# Fitting a minibinder to a MarR-family regulator

The surface our binder covers has two parts: helices studded with arginines, and a proline-rich loop running between them. It belongs to a MarR-family transcriptional regulator from Actinomycetes.

Here is the target: MSDTGTPARRTARVASELAACLPALHRALDRRIGREFPHPKPPEGQLLLLRLVAQQEGCTVREAAEALLMKPNNVSALVSQMTERHLLERRPDPDDKRVAHLHLTETSRRRLAEVRELEEAHLGEALAALTDRERDALDAATGALASLARHLHSAPAGPR

And here is the starting minibinder, 64 residues long: DRERLLELYQEASQRYNEAGDRAEERGKDAGMDALLNSDDPDIRQAAIDYDYYDDAWFDYVLGR

In silico complex, binder last:
Amino acid sequence: MSDTGTPARRTARVASELAACLPALHRALDRRIGREFPHPKPPEGQLLLLRLVAQQEGCTVREAAEALLMKPNNVSALVSQMTERHLLERRPDPDDKRVAHLHLTETSRRRLAEVRELEEAHLGEALAALTDRERDALDAATGALASLARHLHSAPAGPR
Amino acid sequence: DRERLLELYQEASQRYNEAGDRAEERGKDAGMDALLNSDDPDIRQAAIDYDYYDDAWFDYVLGR
């Protein structure tokens, strides 16, 4: 092994570097999108819930609260605000009146698609400005980043 | 002070969200560049304040 560090030290270093650079990258992209996206920016909590429902359409308020690590009352308040803005729909559970299932409106679907188009355009422009070596490194890393995201999303099951 | 900066960022964010809603109600583009150039001085100021406090908060979080 030509690397003088232990595998544990390398893992710790890479984790530290990713923890620093990922928020910076996300923020830079988010600001570029926000300059051109022609619709109002929702409050941060509403945006988080909107993105979650897009991935888990039909989820309940309780499931959303667990996924977002938020109190159910706070999620319920966000749902009410977003329903009034026509960004989400509540569909009552046929067997339990206390349960609502969350769905995107057509407006929200269109806005999320528009955001993705802007993200791809701005990332493409930024990638074109990098060196060939930097683009090659990012190209090689995309699969690993996707795998890392899947592992982070899959919370470890508690002792069973 | 971190707590004070966070409060200012949150207040600016709230007013910015409201400014975007007002622009949309008037049939106007609600992107930041459009709000910065709005004919309504309250909308322009909300965009200016958000731009400033979003940068200040982000710089604090990154330790710059």

All the structures and binding effects that follow come from a prediction model, and none from a laboratory measurement.

The binder's first helix and the loop after it meet the target's loop, while its third helix presents aspartates to target R27 and R31. We compare each design with the reference, the best design so far. Mutations are always in the binder.

## 1. A30V

We begin in the binder's loop, where A30 forms a backbone hydrogen bond with target P38 and rests against H39 and P40. With valine here, the predicted effect is strongly negative. The model finds no convincing placement for the binder, possibly because a branched side chain crowds this close backbone approach.

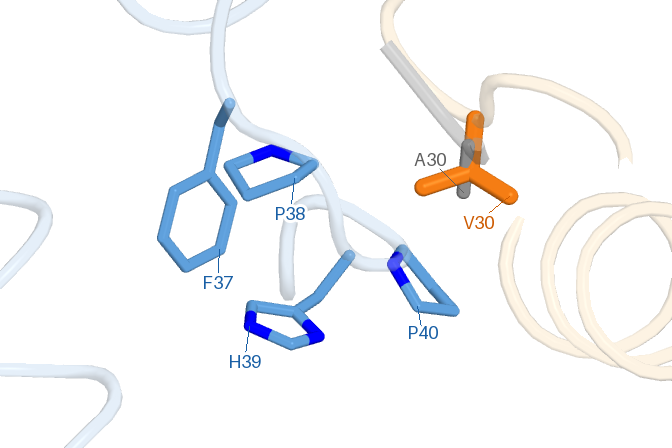
A30V beside target F37 to P40, with the old side chain gray, the new one orange and target residues blue. Only one of the repeated predictions is pictured each time, with dashes for its possible hydrogen bonds; the text goes by what most predictions agree on, which may be fewer bonds.

## 2. D55S

On the third helix, D55 forms salt bridges with target R27 and R31. Changing it to serine has a large negative predicted effect, and no reliable complex emerges. A short, neutral side chain is probably a poor partner for two arginines.

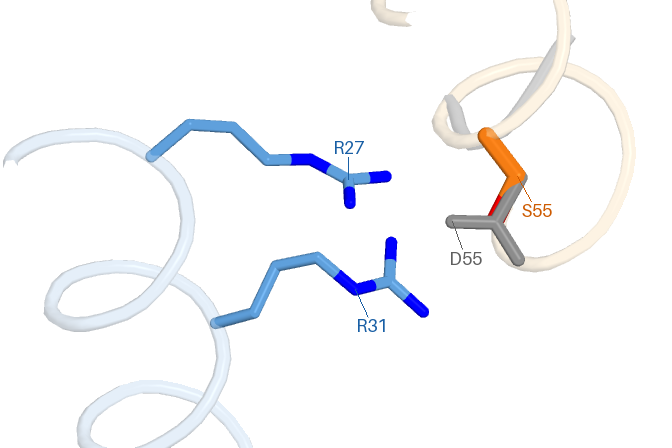
D55S laid onto the reference pose, with target R27 and R31.

## 3. L62H

Near the end of that helix, L62 only grazes target A20 and A24. The predicted effect of histidine is positive, so L62H enters the reference. H62 lies against target P23, and its flat ring may suit the proline's surface.

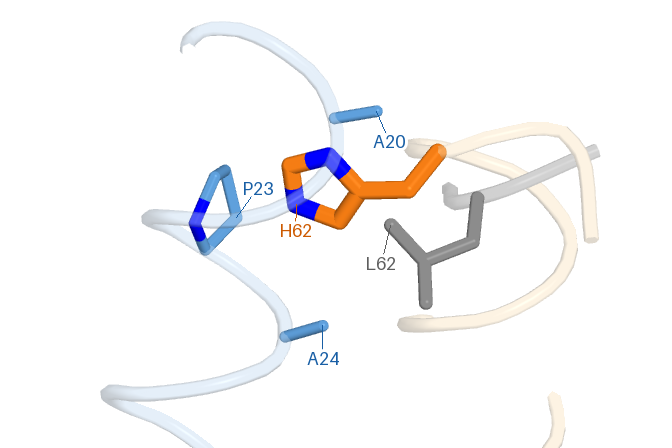
L62H with target A20, P23 and A24.

## 4. D21P and D29L

Now we change two residues. D21, in the first helix, pairs with target R85, and D29, in the loop, touches target P38. Together the mutations have a strongly negative predicted effect, leaving the binder's position uncertain. Proline removes a charge and could distort the helix, but we cannot separate its effect from leucine's.

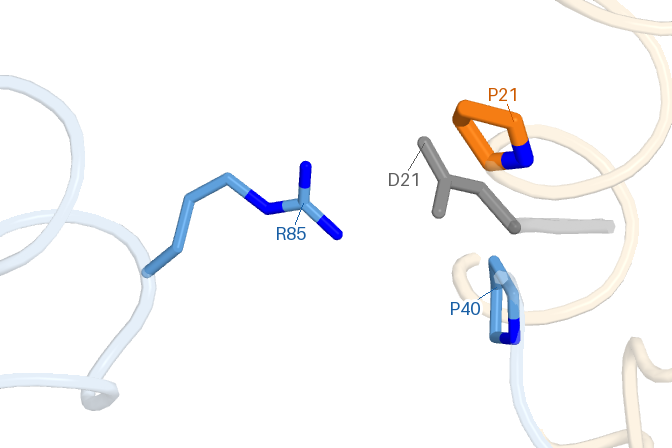
D21P with target P40 and R85.

## 5. A30N and D51A

This design alters A30, tucked against target P38 to P40, and the third helix's D51, which bridges to target R31. The predicted effect is negative by a wide margin, with no dependable structure to inspect. Crowding in the loop, a missing salt bridge or both could be responsible.

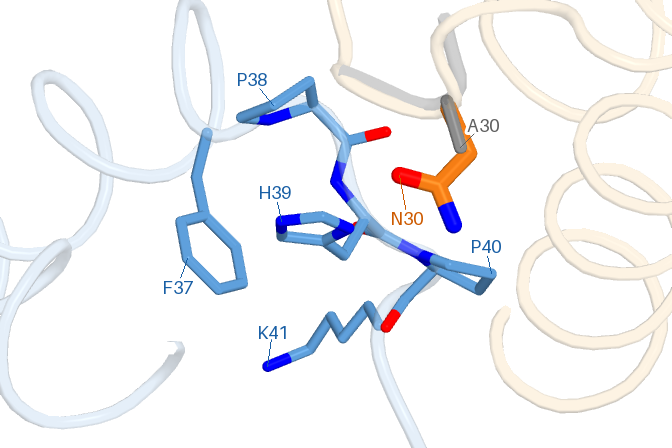
A30N laid onto the reference pose, with target F37 to K41.

## 6. F58V

From the third helix, F58 covers target P23, A24 and R27. For valine, the prediction is sharply negative, and the binder no longer docks convincingly. Valine is shorter and less comfortable in a helix, so it probably cannot replace the ring's broad contact.

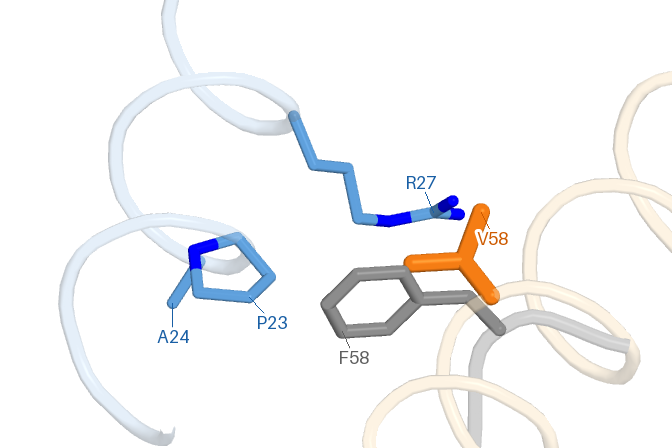
F58V laid onto the reference pose, with target P23, A24 and R27.

## 7. G31N and H62R

In the binder's loop, G31 shares a backbone hydrogen bond with target F37, while H62 sits on target P23. The pair's predicted effect is strongly negative. We get no trustworthy contacts, and this design alone cannot tell us which mutation is responsible.

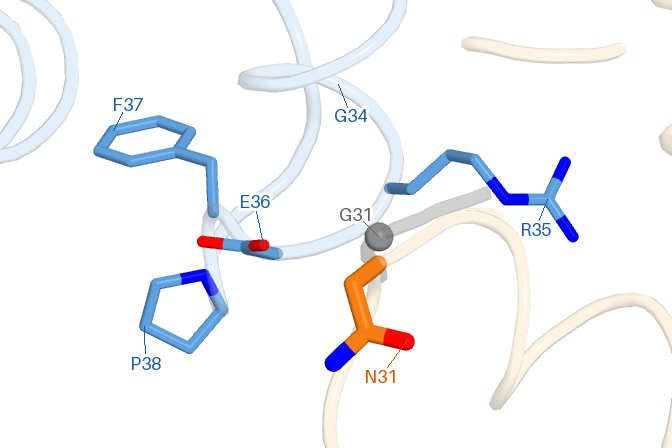
G31N with target G34 to P38.

## 8. D29Y

Here we mutate only D29, the loop residue against target P38. Tyrosine brings a large negative predicted effect, and the model cannot place the binder with confidence. That single original contact hardly explains so much; perhaps the loop's shape depends on a small, polar residue here.

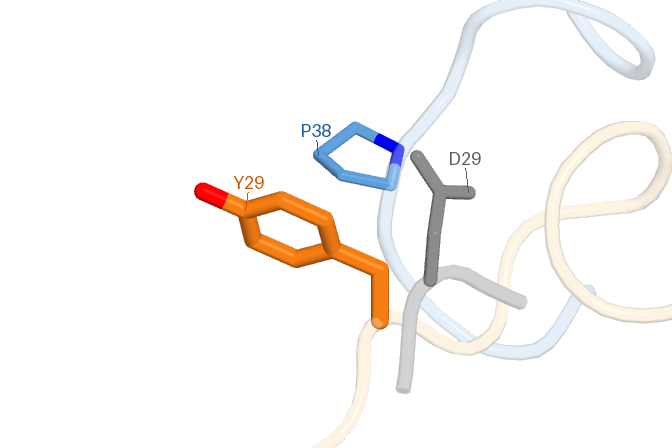
D29Y with target P38.

## 9. D21Y

What happens if tyrosine replaces D21, the salt-bridge partner of target R85? The predicted effect is positive, and D21Y joins L62H in the reference. Y21 leans on target P40 and R85, and binder Y50 gains contact with target K41. An aromatic ring can lie against both proline and arginine, which may more than repay the lost charge pair.

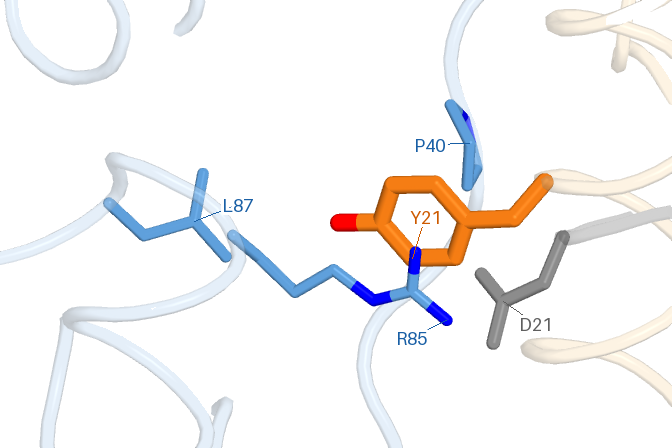
D21Y with target P40, R85 and L87.

## 10. D29W and D51Q

We return to D29, against target P38, and D51, paired with target R31. This combination comes out strongly negative in the prediction. W29 only brushes target P38, and Q51 scarcely reaches target R35.

New polar contacts appear elsewhere, but binder A30, M32 and D33 all lose their backbone hydrogen bonds to the target. Bulk at position 29 may displace the loop, although the missing charge at 51 could also contribute.

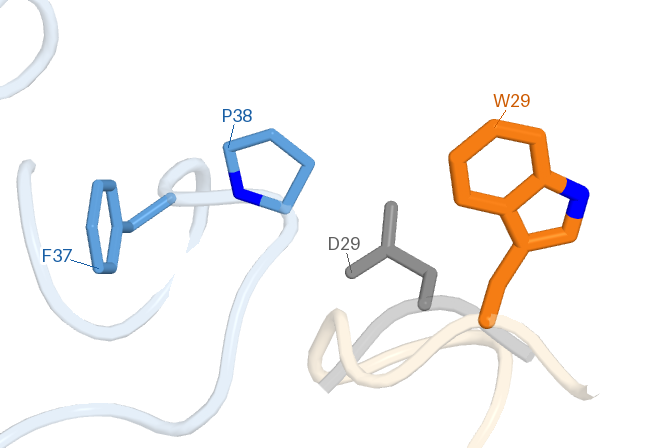
D29W with target F37 and P38.

## 11. D33Y and D55W

D33, in the second helix, holds target R35 through a salt bridge, packing and a backbone hydrogen bond. D55 pairs with target R27 and R31. Making both aromatic has a heavily negative predicted effect. Y33 hardly meets R35, and W55 simply rests on R27. The lost salt bridges are a likely cause, though we cannot apportion the cost.

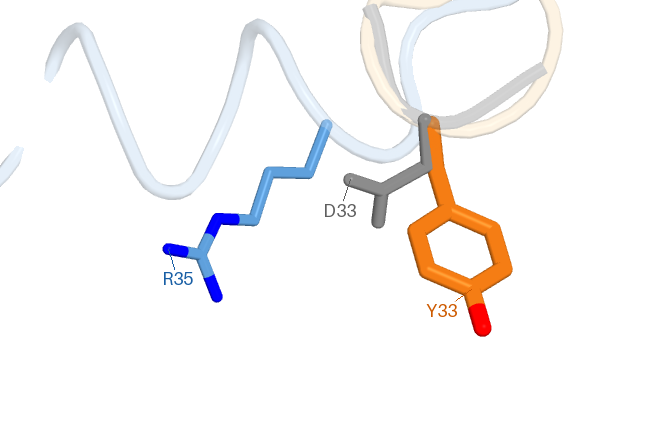
D33Y with target R35.

## 12. Y21R

Arginine now replaces Y21, which lies on target P40 and R85. The predicted effect is negative, and large. R21 still touches both residues, but it puts a positive charge beside R85, and binder Y50 loses target K41. Repulsion would explain why arginine fares poorly where aspartate and tyrosine are accommodated.

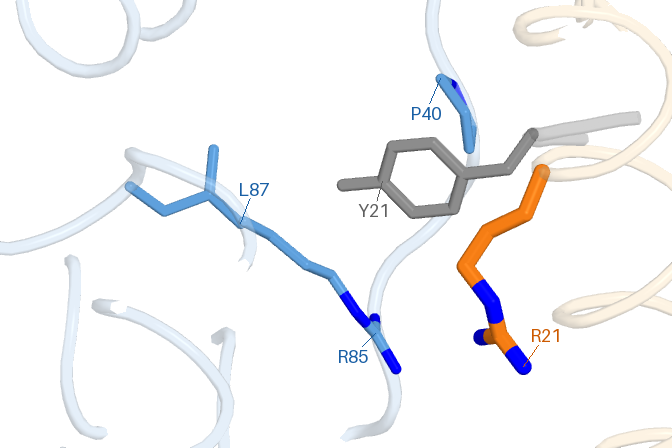
Y21R with target P40, R85 and L87.

## 13. G31N

In the current reference, G31 only skims target G34, R35, F37 and P38. Asparagine on its own has a positive predicted effect, and we carry it forward. N31 hydrogen-bonds to the backbone of target R35 and nestles against R35 and E36, apparently outweighing binder D33's lost backbone bond and packing with R35.

This casts suspicion on H62R in design 7, although that design also lacks Y21.

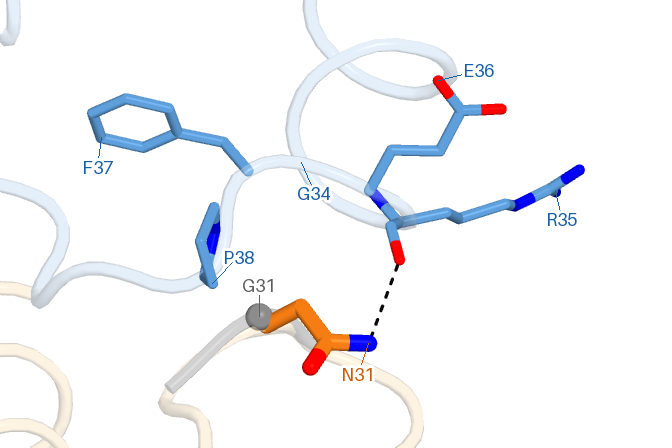
G31N with target G34 to P38.

## 14. N17D and N31S

On the first helix, N17 bonds to the backbone of target K41 and touches K41 and P43. N31 engages target R35 and E36. Mutating both gives a strongly negative predicted effect.

S31 keeps the hydrogen bond and the E36 contact. D17 keeps P43 and gains a salt bridge with target R85, but both it and binder Y50 lose K41. Aspartate's side chain cannot donate a hydrogen bond as asparagine's can, which may matter here.

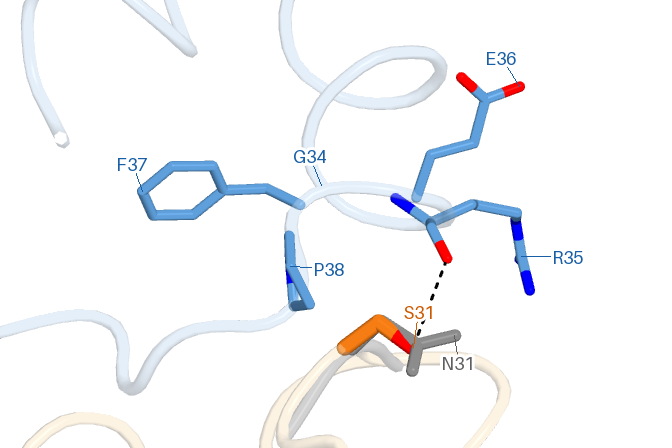
N31S with target G34 to P38.

## 15. N31S

Now take serine alone in place of N31, next to target R35 and E36. The predicted effect is about neutral, and the reference keeps asparagine. S31 preserves the bond to R35's backbone and adds a backbone bond with target F37, while binder D33 recovers its backbone bond and packing with R35. Either small polar residue seems to serve, pointing to N17D as the main liability in design 14.

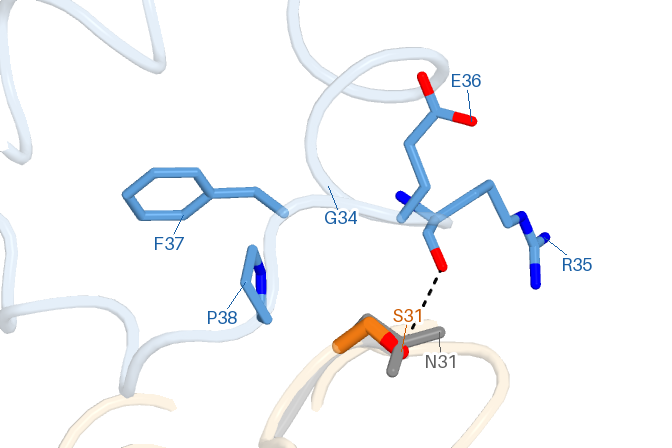
N31S as a single mutation, with target G34 to P38.

## 16. A30G and M32F

A30 bonds to target P38 and touches H39 and P40; M32, opening the second helix, makes a backbone bond with target G34. Here the predicted effect is negative. Both backbone bonds survive and F32 reaches target R35, but G30 loses the H39 and P40 contacts, and binder N31 loses target E36. Alanine's methyl group may fill a useful space, though neither mutation is tested alone.

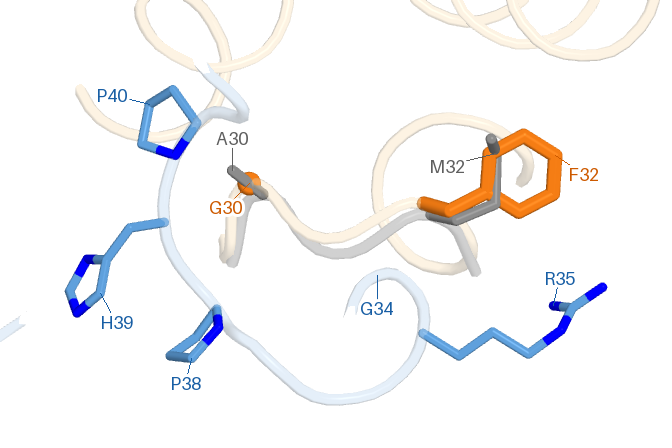
A30G and M32F with target G34, R35 and P38 to P40.

## 17. N17W and D29S

N17 contacts target K41 and P43, including that bond to K41's backbone, and D29 lies against target P38. The predicted effect is positive, and both mutations enter the reference.

W17 spreads across target P40 to P43, Q46, Q81 and R85, while S29 makes only glancing contact with P38. Binder S13 now meets target P43 and binder E24 bonds to target H39, although Y50 stops packing against K41. The broad tryptophan ring plausibly drives the gain, but serine's share is unknown.

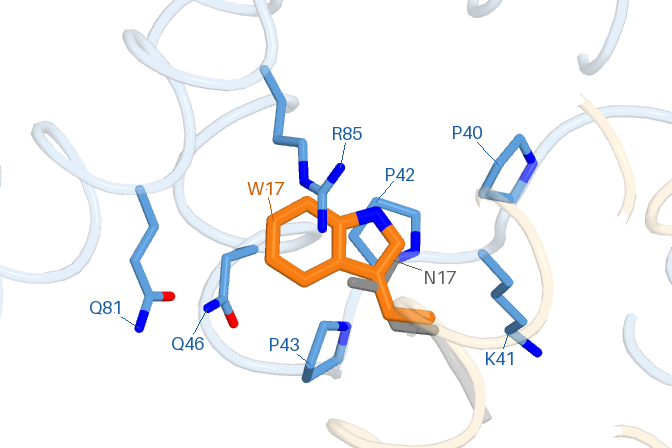
N17W with target P40 to P43, Q46, Q81 and R85.

## What this target wants

Design 17 ranks best overall. It carries N17W, D21Y, D29S, G31N and L62H, its interface is modelled with confidence, and the predicted effect relative to the start is strongly positive.

Its sequence is: DRERLLELYQEASQRYWEAGYRAEERGKSANMDALLNSDDPDIRQAAIDYDYYDDAWFDYVHGR

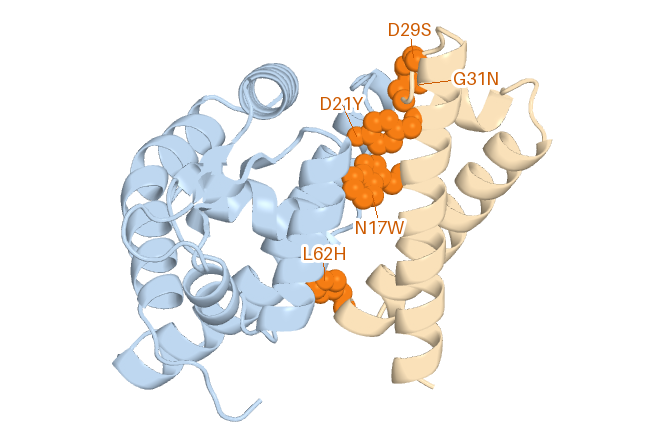
The final complex, with the target pale blue, the binder pale orange and side chains that differ from the start as orange spheres.

On the binder's first helix, the predictions favor aromatic residues facing the target's prolines and R85: tyrosine at 21 and, tested only alongside S29, tryptophan at 17. They disfavor arginine at 21 and probably aspartate at 17.

In the binder's loop, they favor small side chains that let the backbones meet: aspartate or serine at 29, alanine at 30, and asparagine or serine at 31. Bulk at 29 or 30 is best avoided.

Opposite target R27, R31 and R35, the predictions favor keeping the binder's aspartates at 33, 51, 54 and 55, with the clearest evidence for 55 and no test of 54. Beside that charged patch, they favor flat rings against target P23: phenylalanine at 58 and histidine at 62.